Client: The target is 50S ribosomal protein L7/L12 from Clostridium: MVQNKFLQFLSLTKKAGHLIEGYNKCEEAVIKKTVYAVIISCDASENSKNKFKVKCEKNNIPFIEGYNEKELGSVLGREFIKILAVKNEGMANKLLKLWNDSQEH

The starting nanobody, numbered sequentially, is: EVQLVESGGGLVQPGGSLTLSCAASGFTFSNNVLAWYRQAPGKKRELVAFITTRGRTFYMDSVKGRFTISRDNAKNSVYLQMNSLRAEDTAVYYCAAFDLRSDDDSWGQGTLVTVSS

Modelled complex:
Amino acid sequence: MVQNKFLQFLSLTKKAGHLIEGYNKCEEAVIKKTVYAVIISCDASENSKNKFKVKCEKNNIPFIEGYNEKELGSVLGREFIKILAVKNEGMANKLLKLWNDSQEH
Amino acid sequence: EVQLVESGGGLVQPGGSLTLSCAASGFTFSNNVLAWYRQAPGKKRELVAFITTRGRTFYMDSVKGRFTISRDNAKNSVYLQMNSLRAEDTAVYYCAAFDLRSDDDSWGQGTLVTVSS
Repeated sequence: MVQNKFLQFLSLTKKAGHLIEGYNKCEEAVIKKTVYAVIISCDASENSKNKFKVKCEKNNIPFIEGYNEKELGSVLGREFIKILAVKNEGMANKLLKLWNDSQEH
Repeated sequence: EVQLVESGGGLVQPGGSLTLSCAASGFTFSNNVLAWYRQAPGKKRELVAFITTRGRTFYMDSVKGRFTISRDNAKNSVYLQMNSLRAEDTAVYYCAAFDLRSDDDSWGQGTLVTVSS
């Protein structure tokens, strides 16, 4: 039906009001532990990816590095998106499952 | 495989109302985000409305104020109340269930809604 289950569900997650967008807002949310997963684009700078990965590991928050900026942006009605965080645990868990299954194929 | 069955479609005049129902067999809806999509002939399938496990709703702009999505977990059912129907609402309507505990999604076969004089 839909070619990319992860991106489809990410769109629903945004429409439900459970996505945070942008580096500073996502960083604050990770430190405060108000999010359950972080998604960063594969074409974000290595410095940004590494800094965020360390913060997510320190705070025990799962970290997904995948999809390019344009793919993430198109799902969310933006030109491009570098980083997102998920404020809902159930939706974050489904996104993680969809991501893990996409890595097997 | 879980199965979703839509019902309630039919022919209705502009300005009329229909209630669509979708029932699940083989599972319970409690951990599912539930949605209605529609597809008009020659068009892409589009999201109409969804309702989360906690009851938060979304509606596409063209149906806001006219359509209401609701869920009844005890009956394993999701509903779409469609009021003030217009010709552009003519489509096959599909229910979908997105299980938050798995990567599987379930889709019904669809029910036709025709809005015509």

Consultant: All structures here, and all verdicts on whether binding rises, falls or holds, are computed rather than measured.

Client: Is the L100H variant a stronger binder than the starting design?

Consultant: No, it is predicted to be far weaker. Leu100, in the binder's CDR3, rests against target Phe9, Gly90 and Lys94. With histidine, no reliable binding arrangement emerges, suggesting that this patch needs a nonpolar partner. The start remains the reference, our best design so far.

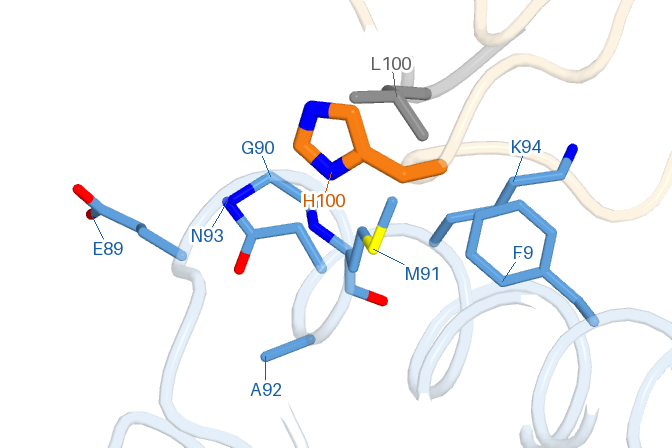
L100H overlaid on the earlier pose near target Phe9, Gly90 and Lys94, with the old side chain gray, the new one orange and target residues blue. Here and below, any dashes link polar atoms that lie close in one sampled model; a bond that most other predictions lack is treated as absent in the text.

Client: Does the F50L variant hold onto the target as well as before?

Consultant: Yes, and even better in the prediction. Both side chains at this CDR2 position touch target Leu12, Lys15 and Ala16, but binder Val33 now reaches target Leu12 and Met91. Leucine's shape may let the surfaces settle together. This becomes the reference.

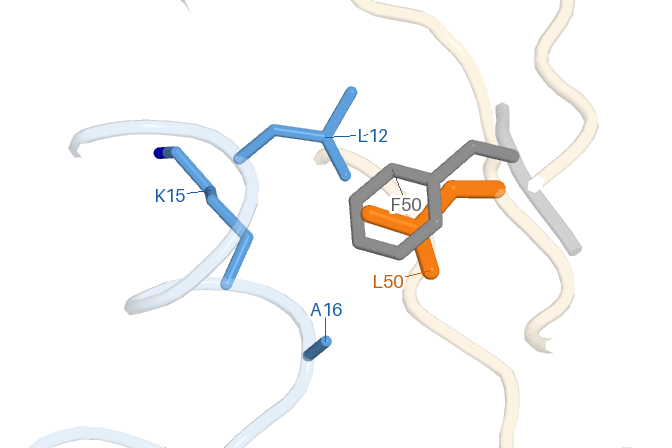
F50L beside target Leu12, Lys15 and Ala16.

Client: Do L50I and R56T together make this binder stickier?

Consultant: No, less sticky, as modelled. Ile50 keeps leucine's partners, while Thr56, also in CDR2, loses arginine's packing and hydrogen bond at target Ala16. That loss is a plausible cause, but this step cannot separate the mutations. Neither is kept.

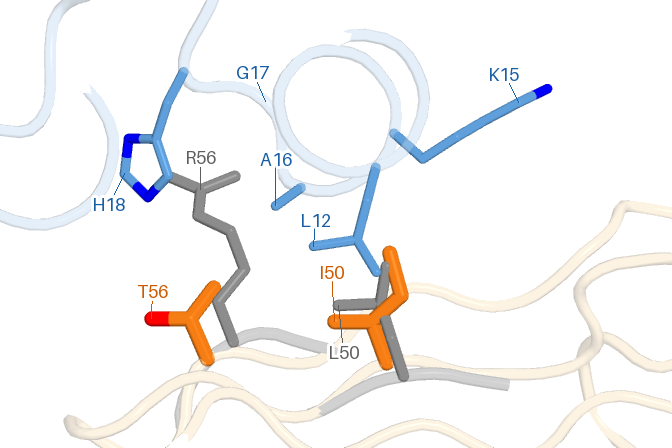
L50I and R56T with target Leu12, Lys15, Ala16 and His18.

Client: What is the expected binding outcome of R54E with D105N?

Consultant: Greatly improved binding is expected. In CDR2, Arg54 has no stable partner, whereas Glu54 hydrogen-bonds to target His18. In CDR3, Asn105 trades aspartate's salt bridge with target Lys94 for a hydrogen bond. Binder Val33 loses target Met91. Either mutation could supply the gain, and both enter the reference.

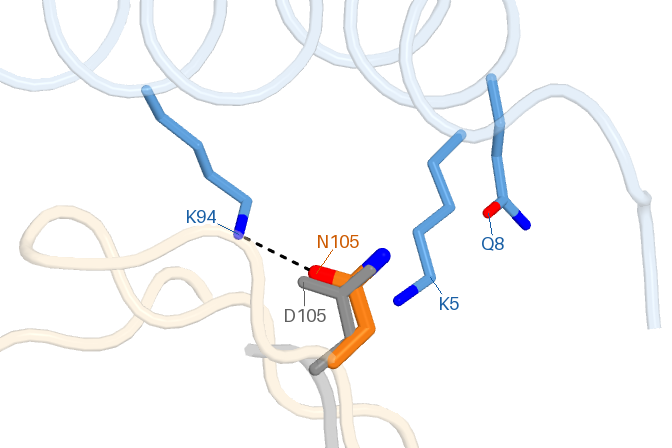
D105N near target Lys5, Gln8 and Lys94.

Client: Is the R56K variant a stronger binder than that reference?

Consultant: No, it is computed to be about equivalent. Arg56 hydrogen-bonds to the backbone of target Ala16 and leans on His18, while lysine only grazes that stretch. Their shared positive charge may matter more than those exact contacts. Arginine stays.

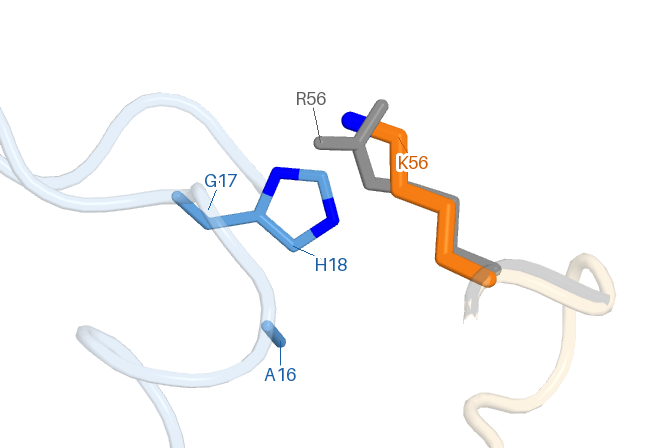
R56K beside target Ala16, Gly17 and His18.

Client: With F58R, does the binder still hold on as well?

Consultant: No, it is predicted to hold less well. Phe58 in CDR2 lies against target Lys15. Arginine keeps that contact and adds Ala16, and some contacts form elsewhere, but binder Glu54 loses its bond to target His18. Replacing a ring with a positive charge beside lysine is probably unfavorable. Phe58 stays.

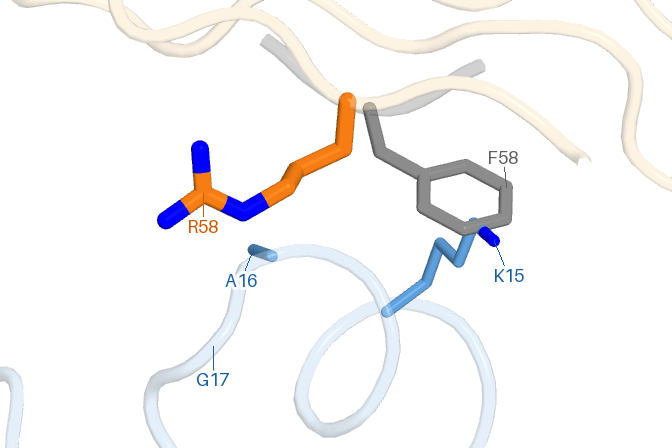
F58R beside target Lys15, Ala16 and Gly17.

Client: Does combining L50V and N105E make it stickier?

Consultant: No, far less sticky by prediction, with no convincing complex. Valine may be too short to cover target Leu12, Lys15 and Ala16 as leucine does, and glutamate may fit poorly where Asn105 bonds to target Lys94. Either could be responsible, and both are dropped.

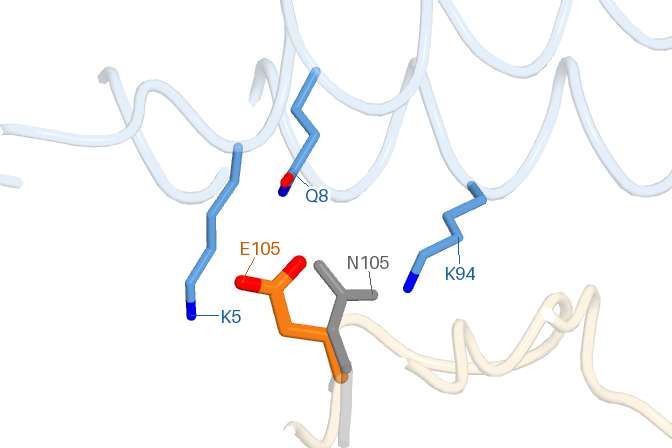
N105E near target Lys5, Gln8 and Lys94.

Client: What should we expect from R56G plus D103P?

Consultant: Binding is expected to be roughly unchanged. Gly56 gives up arginine's contacts, and binder Glu54 loses target His18. In CDR3, Pro103 drops a backbone hydrogen bond to target Lys5, keeps Leu98 and Asp101, and adds Lys97. A loss and a gain may be cancelling. The reference stands.

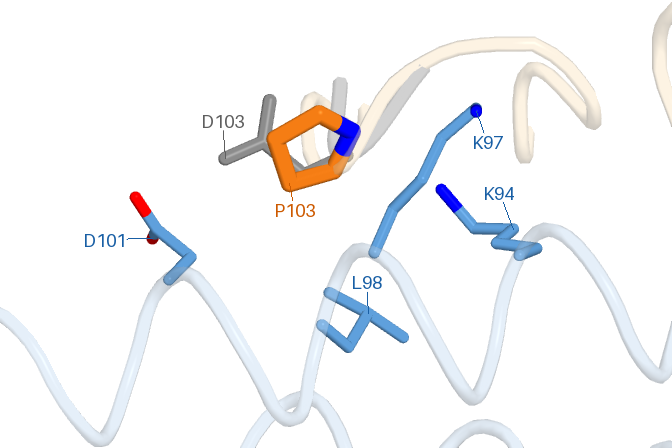
D103P among target Lys94, Lys97, Leu98 and Asp101.

Client: Does R56L give a stronger binder than the reference?

Consultant: No, a far weaker one in the model, with no dependable placement on the target. Leucine has neither arginine's charge nor a side-chain donor for the backbone of target Ala16, so a purely greasy group seems ill suited here. Arg56 stays.

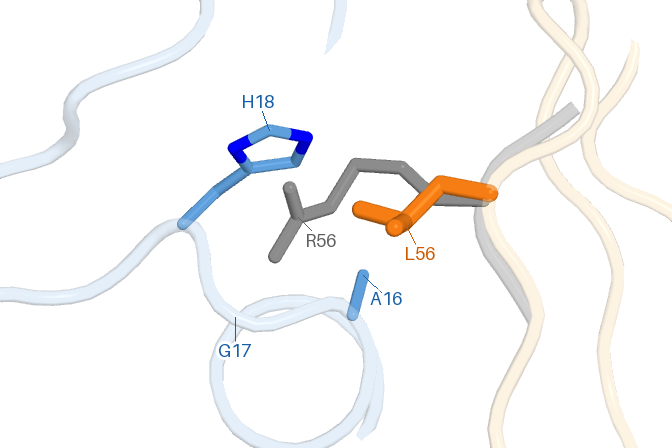
R56L overlaid on the earlier pose beside target Ala16, Gly17 and His18.

Client: Does the F98V variant hold on as well as before?

Consultant: No, its predicted hold is much poorer. Phe98 in CDR3 covers target Phe9 and Leu12, a hydrophobic helix surface. Valine yields no trustworthy complex, probably because it cannot fill the ring's space. Phe98 stays.

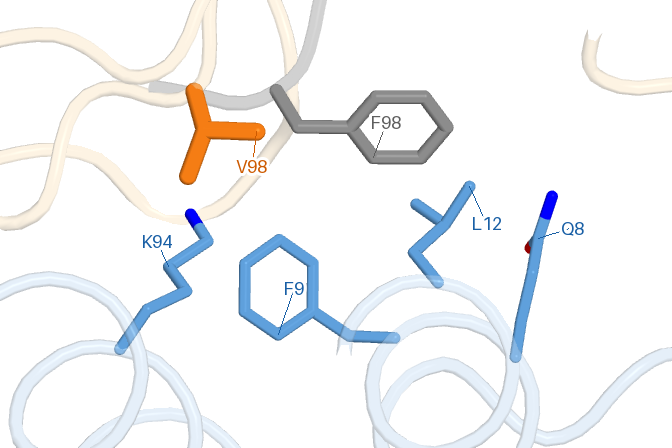
F98V near target Gln8, Phe9, Leu12 and Lys94.

Client: Does S102Y make the binder stickier?

Consultant: No, it is modelled as far less sticky. This CDR3 position keeps its backbone hydrogen bond to target Lys94, but binder Asp104 loses its own, and binder Asp103 leaves target Asp101. A new contact between binder Thr52 and target Ala16 does not compensate. The bulky ring may distort the loop. Ser102 stays.

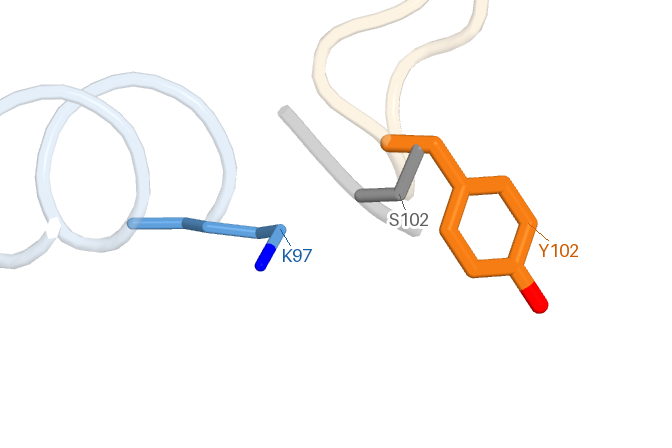
S102Y beside target Lys97.

Client: What is the expected outcome of D99S?

Consultant: Diminished binding is expected. Both residues at this CDR3 position make a backbone hydrogen bond to target Lys94, so the contacts don't explain the drop. Aspartate's negative charge may help near that lysine. Asp99 stays.

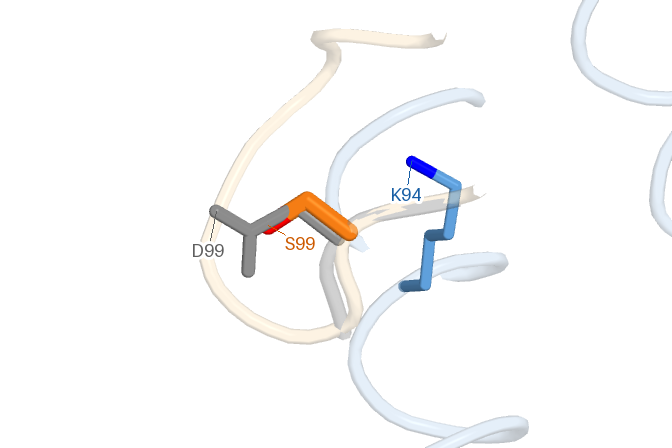
D99S beside target Lys94.

Client: Is the variant with D103P alone a stronger binder than the reference?

Consultant: Yes, it is predicted to be stronger. Asp103 makes a backbone hydrogen bond to target Lys5 but sits near the like charge of target Asp101. Proline gives up that bond and nestles against target Lys97, Leu98 and Asp101, plausibly relieving repulsion and stiffening the loop. This suggests that R56G masks the benefit in the paired step. Pro103 joins the reference.

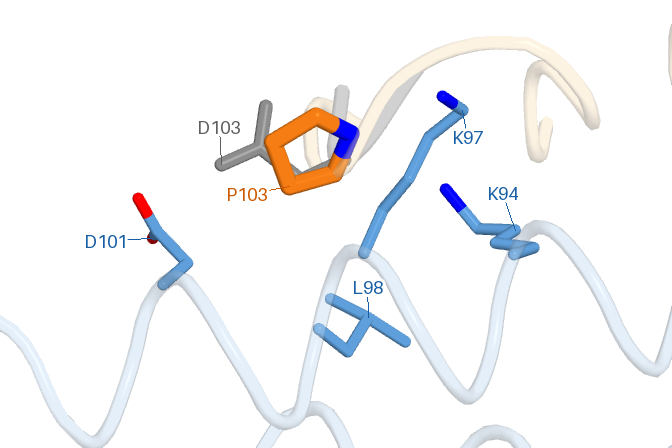
D103P with target Lys94, Lys97, Leu98 and Asp101.

Client: Does the binder hold on just as well with F98D?

Consultant: No, far less well by computation, and no credible bound structure appears. Phe98 touches target Phe9, Leu12 and Lys94 in the reference. Aspartate would put a charge against largely nonpolar surface and, like valine, lacks the ring's reach. The reference stands.

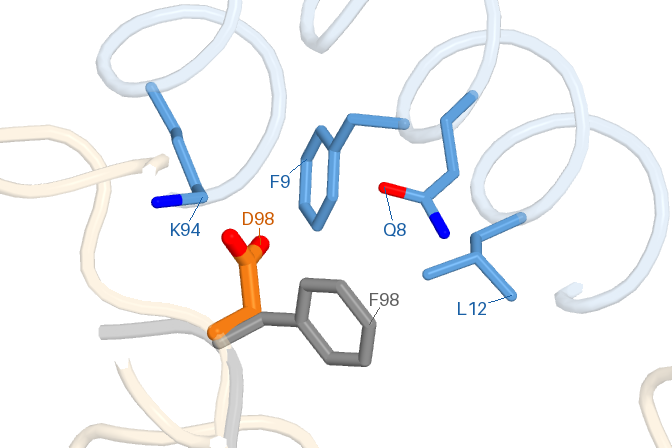
F98D overlaid on the earlier pose near target Phe9, Leu12 and Lys94.

Client: Do F58E and N105L make it stickier?

Consultant: No, the pair is predicted to be much less sticky, with no reliable fit. It removes both the ring lying on target Lys15 and the amide bonding to target Lys94. Their separate costs are unknown, and neither mutation is kept.

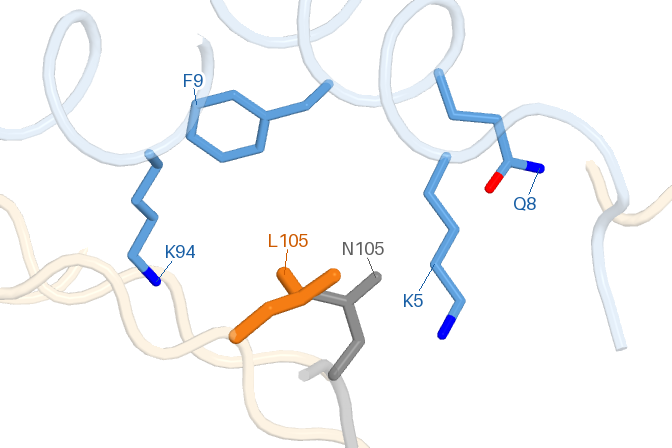
N105L near target Lys5, Gln8, Phe9 and Lys94.

Client: What is the likely effect of F58Y?

Consultant: Predicted binding is about the same. Tyrosine rests on target Lys15 as phenylalanine does, suggesting that the ring matters and the hydroxyl adds little. The reference keeps Phe58.

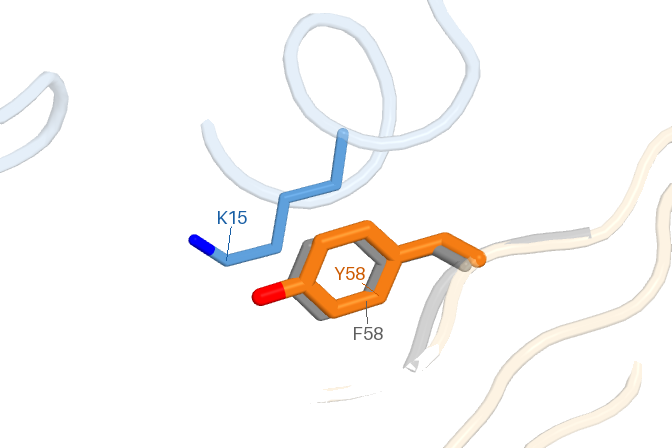
F58Y beside target Lys15.

Client: Is the R56Q variant a stronger binder?

Consultant: No, it is computed to be weaker. Glutamine merely brushes target Ala16, losing arginine's hydrogen bond there and its contact with His18, although binder Glu54 gains a bond to target Asn88. Since lysine is tolerated, the missing charge is a plausible cause. Arg56 stays.

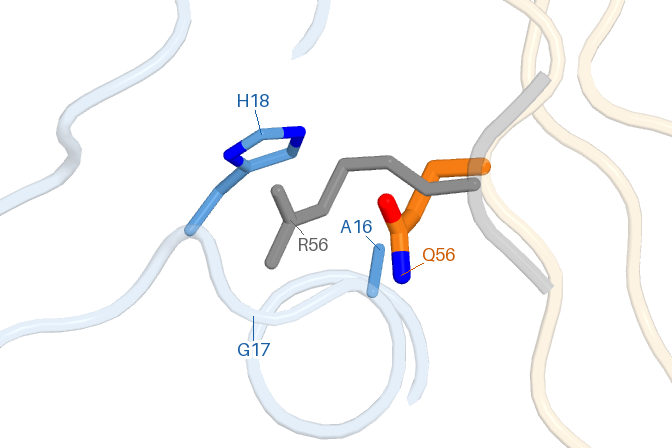
R56Q beside target Ala16, Gly17 and His18.

Client: Which design ranks best overall?

Consultant: The one carrying F50L, R54E, D103P and D105N, predicted to bind far better than the start, with a confidently modelled interface: EVQLVESGGGLVQPGGSLTLSCAASGFTFSNNVLAWYRQAPGKKRELVALITTEGRTFYMDSVKGRFTISRDNAKNSVYLQMNSLRAEDTAVYYCAAFDLRSPDNSWGQGTLVTVSS

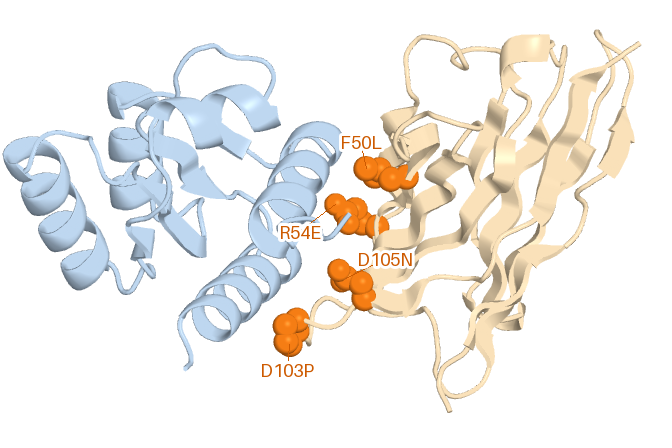
The final complex, with the target pale blue, the binder pale orange and the side chains changed from the start as orange spheres.

Client: What does this target want from a binder?

Consultant: The predictions favor hydrophobic cover for target Phe9 and Leu12, supplied by the binder's Phe98, Leu100, Leu50 and framework Leu47. Around target Lys94 they favor hydrogen bonds: backbone bonds from binder Asp99, Ser102 and Asp104, plus a bond from Asn105. Near target Asp101, proline suits position 103 better than aspartate.

In CDR2, they favor an aromatic ring at 58 against target Lys15 and a positive side chain at 56 near target Ala16 and His18. Binder Glu54 also reaches His18, though its benefit cannot be separated from that of Asn105.

They argue against small or charged residues at binder position 98, histidine at 100, serine at 99, a bulky ring at 102, arginine at 58 and an uncharged side chain at 56.